The binder covers a surface of a type II toxin-antitoxin system RelE/ParE family toxin that has three parts: an acidic helix with the loop that follows it, a largely hydrophobic patch where strands meet the last helix, and the end of that helix with the C-terminal tail.

Target sequence: MNIIWTNAARDDVLEIRAYLKRYQSPAFVKKVTEQIRDEAGSLKDWPSKGTYVPELEELQLDQYRELLAGQHRIIFERASEAFYIHIVCHTSRDLEALLRRRLLADA

Starting antibody Fv: VH: QVQLQQSGPRLVRPSQTLSLTCAISGDSVSKAGVLWSWIRQSPSRGLEWLGRTMYASKWSNDYAVSVKSRITVNPDTSRNQFTLQLNSVTPEDTALYYCARKRLRLFPPPGYKSYWGQGTLVTVSS VL: QSALTQPASVSGSPGQSITISCTGTSSDMGDSAVISWYQQHPDKAPKVLLYEVSNRPSGVSSRFSGSKSGNTASLTISGLQAEDQADYHCSSVTINNPLVFGGGTKLTVL

Here is the predicted structure of the unmutated complex.
Amino acid sequence: MNIIWTNAARDDVLEIRAYLKRYQSPAFVKKVTEQIRDEAGSLKDWPSKGTYVPELEELQLDQYRELLAGQHRIIFERASEAFYIHIVCHTSRDLEALLRRRLLADA
Amino acid sequence: QVQLQQSGPRLVRPSQTLSLTCAISGDSVSKAGVLWSWIRQSPSRGLEWLGRTMYASKWSNDYAVSVKSRITVNPDTSRNQFTLQLNSVTPEDTALYYCARKRLRLFPPPGYKSYWGQGTLVTVSS
Amino acid sequence: QSALTQPASVSGSPGQSITISCTGTSSDMGDSAVISWYQQHPDKAPKVLLYEVSNRPSGVSSRFSGSKSGNTASLTISGLQAEDQADYHCSSVTINNPLVFGGGTKLTVL
Repeated sequence: MNIIWTNAARDDVLEIRAYLKRYQSPAFVKKVTEQIRDEAGSLKDWPSKGTYVPELEELQLDQYRELLAGQHRIIFERASEAFYIHIVCHTSRDLEALLRRRLLADA
Repeated sequence: QVQLQQSGPRLVRPSQTLSLTCAISGDSVSKAGVLWSWIRQSPSRGLEWLGRTMYASKWSNDYAVSVKSRITVNPDTSRNQFTLQLNSVTPEDTALYYCARKRLRLFPPPGYKSYWGQGTLVTVSS
Repeated sequence: QSALTQPASVSGSPGQSITISCTGTSSDMGDSAVISWYQQHPDKAPKVLLYEVSNRPSGVSSRFSGSKSGNTASLTISGLQAEDQADYHCSSVTINNPLVFGGGTKLTVL
């Protein structure tokens, strides 16, 4: 079961790394990045892992689940042959606003 | 497959209500997680998203700020269609009106598609 | 008028590359903006050409590419063909603002 990182999720991680590099040691940035990668990777061993995303529950979009990697949420879905990582964001971020933007990105 | 067929008047007088209908075939208006939208296009303003309705456990609507006080988008499950009502129209509301269908997805996989109606040119004039 | 600014028209000869810009304020086009591009042939509804700045839907030629730098997004069409003659629209969604469109660009293939 492959784990596929969308471009948006890769950009999310790059943004997190850039933010952390301004205020934290290189060792801490590496630790956070590895936590995110390792938690997403755990889906290979634990494919039933993840909980409903509260902000999406009202929309009954139950194909989307989340994992927690330290202070970051990982939003993913299971497709027929792969897991797709869609969003990585800090737990303090307004995910509802982010989801509104991405769900309505085009007409 | 999925097709959207629009109907409604082509001429509306100022201060009246503009009403358009979008009939759906190949899908259900009450399908969960589908956005049923109205978009218009004019030479002076280009494309404008007006609003949408969606069913997900309950019906919900969202409208563009510019028309929020005048617009209603209603589903009609018995006829498998949805409608646009725009109250108190002025000549500024003259435009080509489209209905559209988009399934709600964070990021579409290959093959994900948005469907549009054929367009209805509505003129608002005395 | 439109929240996003596009050139009213651009032109090019077959085989050339052209670029269409889409510019807005920081609130409409800043770092959080999600940009889409639409192609519209005469008497047809628009169709999505690019989404999330640079991603192509299935069936869209690799001749179409997108980029964003600061508050400006760009659509580039390489190897211009007669069938590319159409109107092109950009749109943006941000965390704070709903979907907004540019004014549109008419592309003429000479």

At the start, heavy-chain CDR-H2 lies against target Leu59 and Gln60. CDR-H3 reaches the patch around target Tyr64, Ile87, Leu99 and Leu103, while the light chain meets target Arg101 and the tail from Ala105 to Ala107. Numbering is sequential along each chain and follows no antibody scheme.

Structures and outcomes are computed rather than measured, each effect coming from a comparison of predicted interfaces. Every mutant is built on, and judged against, the best design so far, called the working design.

## Mutant 1: light-chain Thr94→Asp

Light-chain Thr94, in CDR-L3, only grazes target Arg101. Swapping it for aspartate is predicted to be damaging, and threonine stays. The mutant cannot be placed reliably on the target, so there is no evidence of a salt bridge to the arginine, and no contacts to explain the result.

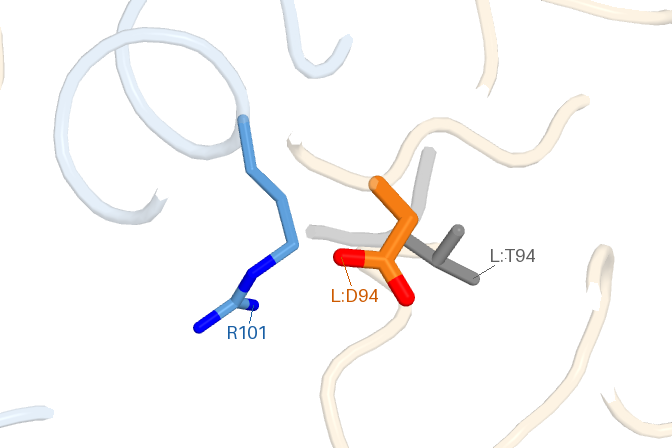
Light-chain Thr94→Asp, laid onto the earlier design's pose beside target Arg101, with the old side chain gray, the new one orange and target residues blue. The close-ups each come from a single predicted structure, whose polar contacts are dashed; the discussion ignores those that don't recur across predictions.

## Mutant 2: heavy-chain Leu106→Glu

In CDR-H3, heavy-chain Leu106 nestles among target Tyr64, His86, Ile87, Leu99 and Leu103, and its backbone hydrogen-bonds to Tyr64. Glutamate here is predicted to be severely damaging and is dropped. No dependable pose emerges, but the likely cost is putting a carboxylate, which needs water or polar partners, into a mostly nonpolar pocket.

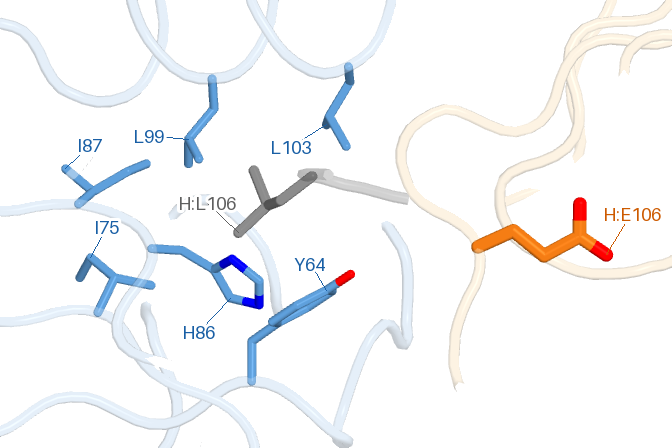
Heavy-chain Leu106→Glu, laid onto the earlier design's pose among target Tyr64, Ile75, His86, Ile87, Leu99 and Leu103.

## Mutant 3: heavy-chain Ser57→Lys

Heavy-chain Ser57, in CDR-H2, rests against target Gln60 and makes a backbone hydrogen bond to it. The swap is predicted to be advantageous, and lysine enters the working design. It keeps the same contacts, so these do not explain the gain. A positive charge near target Glu57 and Glu58 may help, although no salt bridge appears in this model.

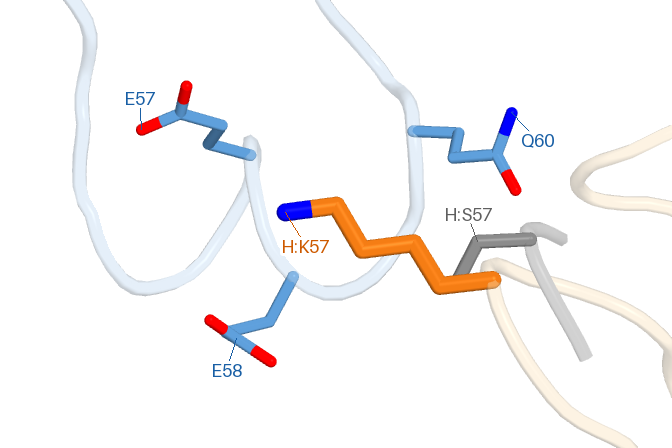
Heavy-chain Ser57→Lys with target Glu57, Glu58 and Gln60.

## Mutant 4: heavy-chain Ala56→Asn

The neighbouring heavy-chain Ala56 sits against target Leu59. Asparagine in its place is predicted to be highly damaging, so alanine remains. The modelled complex is too uncertain to read, but a larger, polar amide plausibly fits poorly where a methyl group meets a leucine.

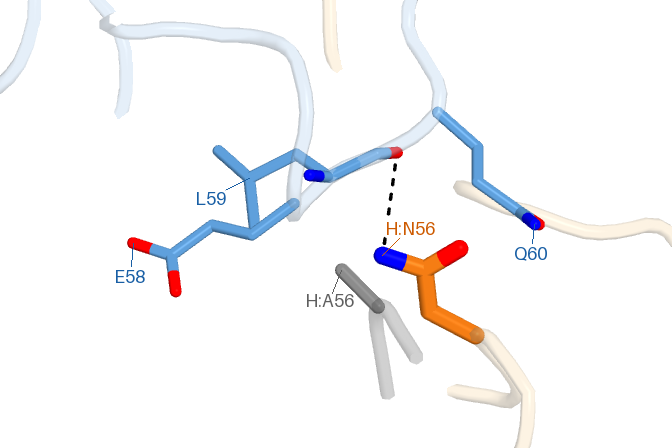
Heavy-chain Ala56→Asn with target Glu58, Leu59 and Gln60.

## Mutant 5: heavy-chain Leu104→Ile

Heavy-chain Leu104, in CDR-H3, makes hydrophobic contact with target Leu61 and Leu103. The change to its isomer is predicted to be severely damaging, and leucine is kept. With no trustworthy pose, the cause can only be inferred. Isoleucine is similar in size and hydrophobicity but branches closer to the backbone, which may spoil the fit or alter the loop's shape.

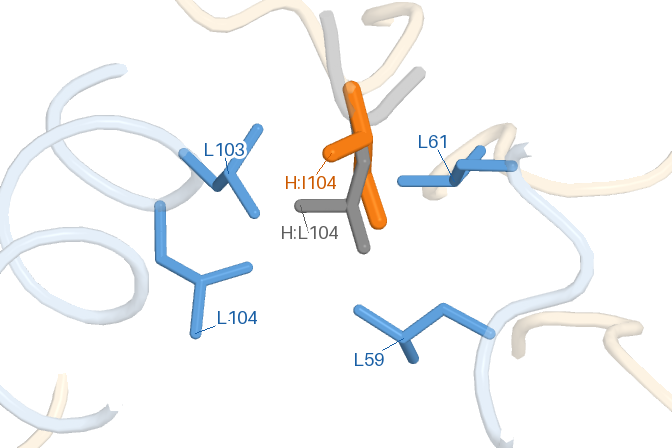
Heavy-chain Leu104→Ile with target Leu59, Leu61, Leu103 and Leu104.

## Mutant 6: heavy-chain Met54→Phe

In the working design, heavy-chain Met54 of CDR-H2 just brushes target Leu59. Phenylalanine is predicted to be tolerated, an essentially neutral change that is not carried forward. The ring finds no consistent partner on the target, while heavy-chain Arg52 gains contact with target Leu104. Position 54 seems to contribute little with either side chain.

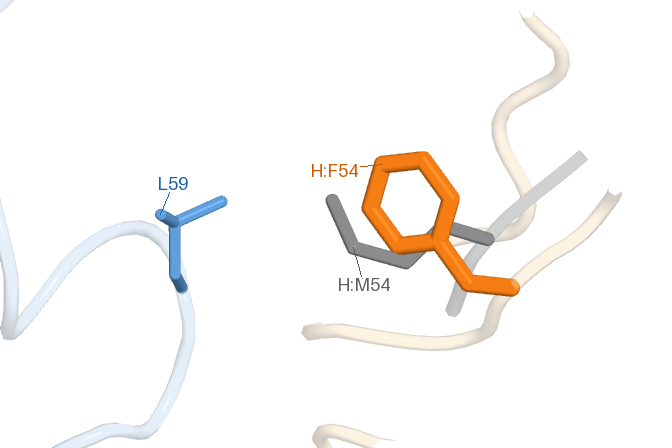
Heavy-chain Met54→Phe with target Leu59.

## Mutant 7: heavy-chain Ala56→Gln

This swap puts glutamine where heavy-chain Ala56 meets target Leu59. It is predicted to be strongly damaging, and alanine again stays.

Glutamine still contacts Leu59, and heavy-chain Phe107 gains contact with target Ile87. However, target Gln60 loses both its backbone hydrogen bond from heavy-chain Lys57 and its contact with heavy-chain Ala32, and heavy-chain Leu106 parts from target His86. The longer side chain probably makes room for itself by shifting the surrounding interface.

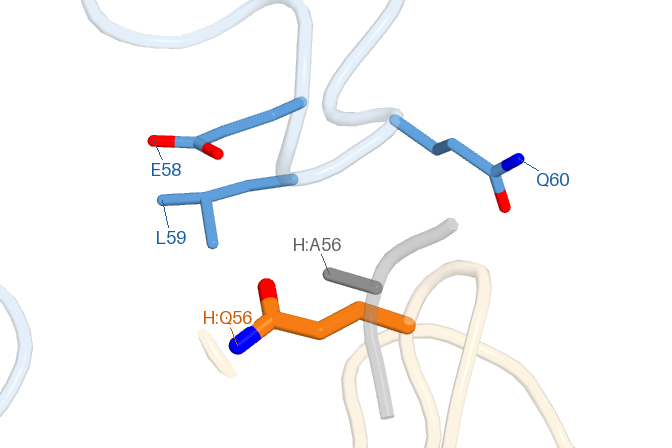
Heavy-chain Ala56→Gln with target Glu58, Leu59 and Gln60.

## Mutant 8: light-chain Val93→Leu

Light-chain Val93, in CDR-L3, lies against target Ala105. Leucine is predicted to be advantageous and joins heavy-chain Lys57 in the working design.

The new side chain keeps Ala105 and also reaches target Arg100 and Leu104. Light-chain Ile95 and Asn97 gain backbone hydrogen bonds to Arg100, though heavy-chain Lys102 loses its packing against target Asp106. The extra carbon likely fills space that valine leaves open and helps seat the loop against the end of the helix.

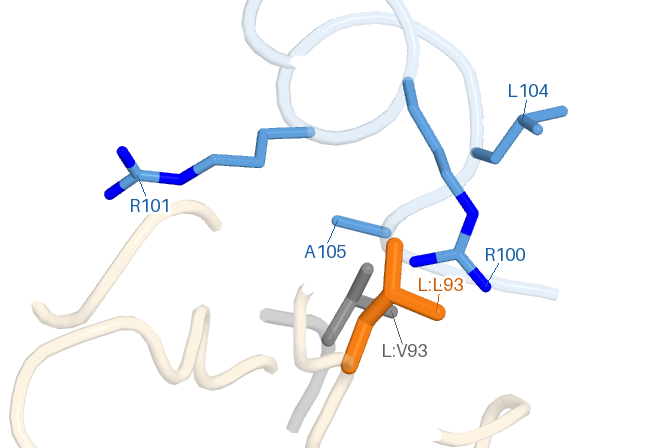
Light-chain Val93→Leu with target Arg100, Arg101, Leu104 and Ala105.

## Mutant 9: heavy-chain Lys57→His + Phe107→Gly

Heavy-chain Lys57 holds target Gln60 through packing and a backbone hydrogen bond, while heavy-chain Phe107, in CDR-H3, only skims target Thr6 and His86. Together the swaps are predicted to be advantageous, and both are carried forward.

Histidine keeps the Gln60 contacts, lies against target Glu58 and hydrogen-bonds to the backbone of target Glu57. Glycine retains a marginal contact with His86. Elsewhere, heavy-chain Tyr112 gains a hydrogen bond to target Asp106, and light-chain Ile95 loses its bond to target Arg100. The histidine contacts offer a plausible explanation, but this mutant alone cannot divide the credit.

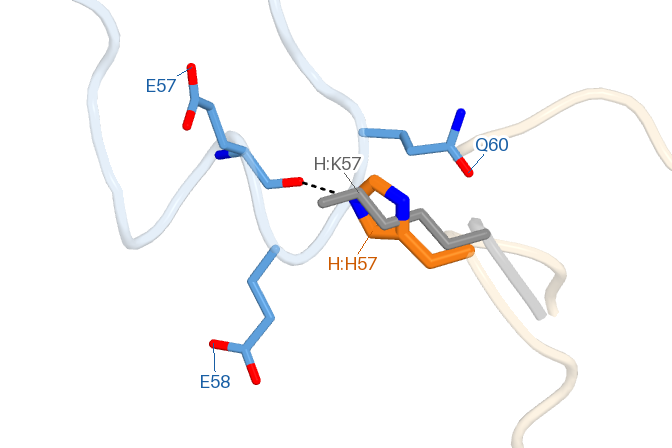
Heavy-chain Lys57→His with target Glu57, Glu58 and Gln60.

## Mutant 10: heavy-chain His57→Lys

Heavy-chain His57, which engages target Glu57, Glu58 and Gln60, returns to lysine while heavy-chain Gly107 stays. The reversal is predicted to be damaging, so histidine is retained.

Lysine preserves the Gln60 contacts and forms a salt bridge with Glu58, but gives up the packing against that residue and the hydrogen bond to the Glu57 backbone. This isolates a benefit of histidine in the Gly107 background. A compact ring bonded to the backbone may be worth more than a flexible ion pair competing with water.

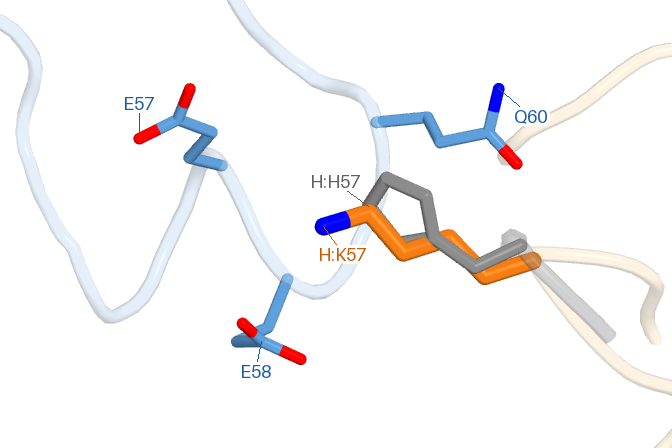
Heavy-chain His57→Lys with target Glu57, Glu58 and Gln60.

## Mutant 11: heavy-chain Tyr55→Arg

Heavy-chain Tyr55, in CDR-H2, has only a glancing contact with target Gln60. Arginine is predicted to be very damaging and is not adopted. It makes no lasting contact with the target, and so small a change in contacts does not explain so large an effect. Tyrosine may support the loop shape that presents heavy-chain Ala56 and His57.

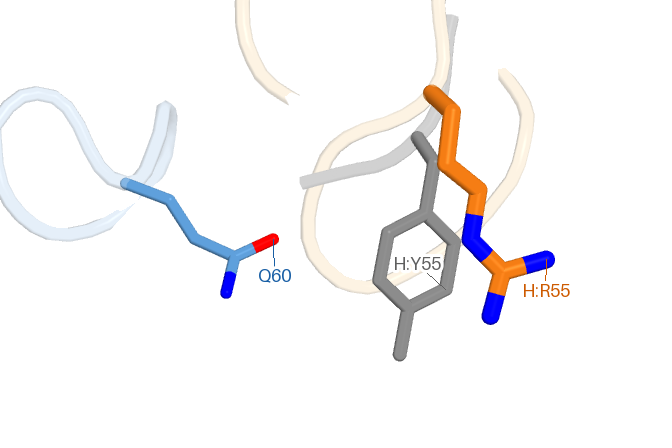
Heavy-chain Tyr55→Arg with target Gln60.

## Mutant 12: light-chain Val34→Ala

In CDR-L1, light-chain Val34 presses against target Arg101 and Ala105. Trimming it to alanine is predicted to be severely damaging, and valine stays.

Alanine scarcely reaches Ala105. Hydrogen bonds also disappear between heavy-chain Lys102 and the target Leu103 backbone, heavy-chain Tyr112 and target Asp106, and light-chain Ser36 and the target Ala105 backbone. Valine's bulk probably holds the tail where both chains can bond to it.

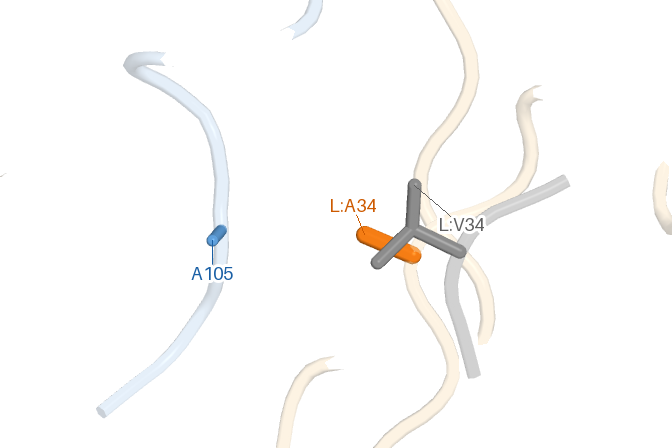
Light-chain Val34→Ala beside target Ala105, with the old binder laid onto the new pose.

## Mutant 13: heavy-chain His57→Lys + light-chain Ser32→Asp

Heavy-chain His57 contacts target Glu57, Glu58 and Gln60, and light-chain Ser32, in CDR-L1, lightly touches target Arg101. This pair of swaps is predicted to be damaging, and neither is kept.

Lysine again forms the Glu58 salt bridge and lacks the bond to the Glu57 backbone. Aspartate makes a backbone hydrogen bond to Arg101 but no salt bridge, and light-chain Ile95 regains its bond to target Arg100. These additions apparently do not make up for losing histidine.

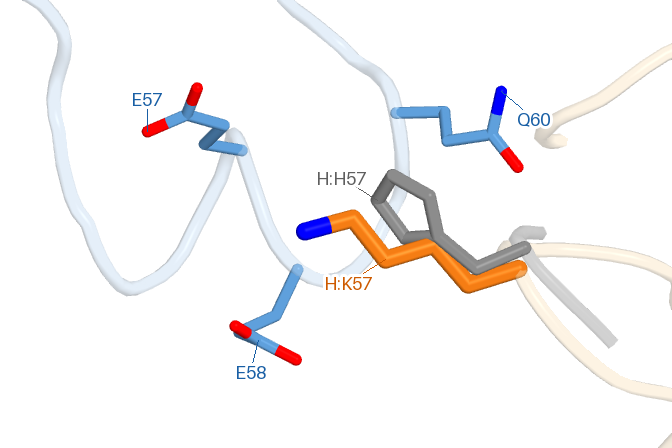
Heavy-chain His57→Lys beside target Glu57, Glu58 and Gln60.

## Mutant 14: heavy-chain Ala56→Gly + light-chain Ser32→Asp

Heavy-chain Ala56 now fits against both target Leu59 and Gln60, while light-chain Ser32 is at the fringe of target Arg101. The combination is predicted to be strongly damaging, leaving the working design unchanged.

Aspartate repeats its backbone bond to Arg101. Glycine makes only faint contact with target Glu58, Leu59 and Gln60, and heavy-chain His57 loses both its packing and its hydrogen bond to Gln60. The missing methyl group and a looser backbone are the likelier cause, although neither swap is tested alone.

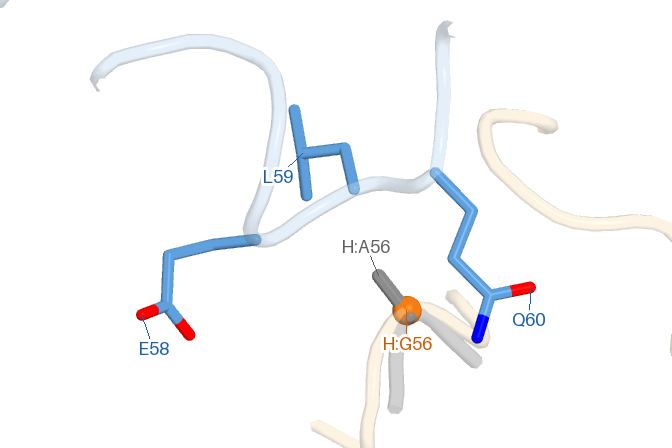
Heavy-chain Ala56→Gly with target Glu58, Leu59 and Gln60.

## The final design and what the target favors

The best design overall is mutant 9, which differs from the start by heavy-chain Ser57→His + heavy-chain Phe107→Gly + light-chain Val93→Leu. Together these swaps are predicted to be highly advantageous.

Final sequence: VH: QVQLQQSGPRLVRPSQTLSLTCAISGDSVSKAGVLWSWIRQSPSRGLEWLGRTMYAHKWSNDYAVSVKSRITVNPDTSRNQFTLQLNSVTPEDTALYYCARKRLRLGPPPGYKSYWGQGTLVTVSS VL: QSALTQPASVSGSPGQSITISCTGTSSDMGDSAVISWYQQHPDKAPKVLLYEVSNRPSGVSSRFSGSKSGNTASLTISGLQAEDQADYHCSSLTINNPLVFGGGTKLTVL

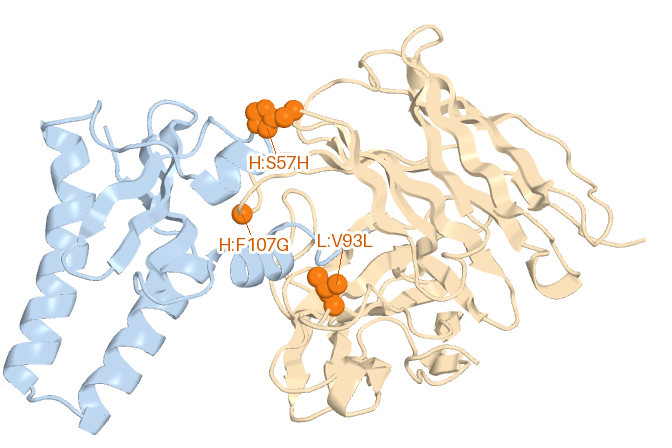
The whole final complex, with the target pale blue, the binder pale orange and the side chains that differ from the start as orange spheres.

At the hydrophobic patch, the predictions favor leucines at heavy-chain positions 104 and 106, with heavy-chain Arg105 between them forming a salt bridge to target Glu77. Heavy-chain position 107 can do without an aromatic ring, though glycine's own benefit is unproven. At the acidic helix and its loop, they favor heavy-chain Tyr55, a small alanine at 56, and histidine at 57 ahead of lysine or serine, with the backbone bond to target Gln60 intact.

Along the last helix and tail, they favor hydrophobic side chains with enough reach, namely light-chain Val34 and Leu93. Heavy-chain Lys102 and Tyr112 and light-chain Ser36, Tyr38 and Asn97 supply the modelled polar contacts there, though no swap tests them.

The predictions argue against putting a carboxylate into the hydrophobic pocket or at light-chain position 94, using isoleucine at heavy-chain 104 or arginine at heavy-chain 55, enlarging heavy-chain Ala56 (and probably shrinking it), and shortening light-chain Val34. Overall, they favor close fit and preserved backbone hydrogen bonds over simply placing a charge opposite one on the target.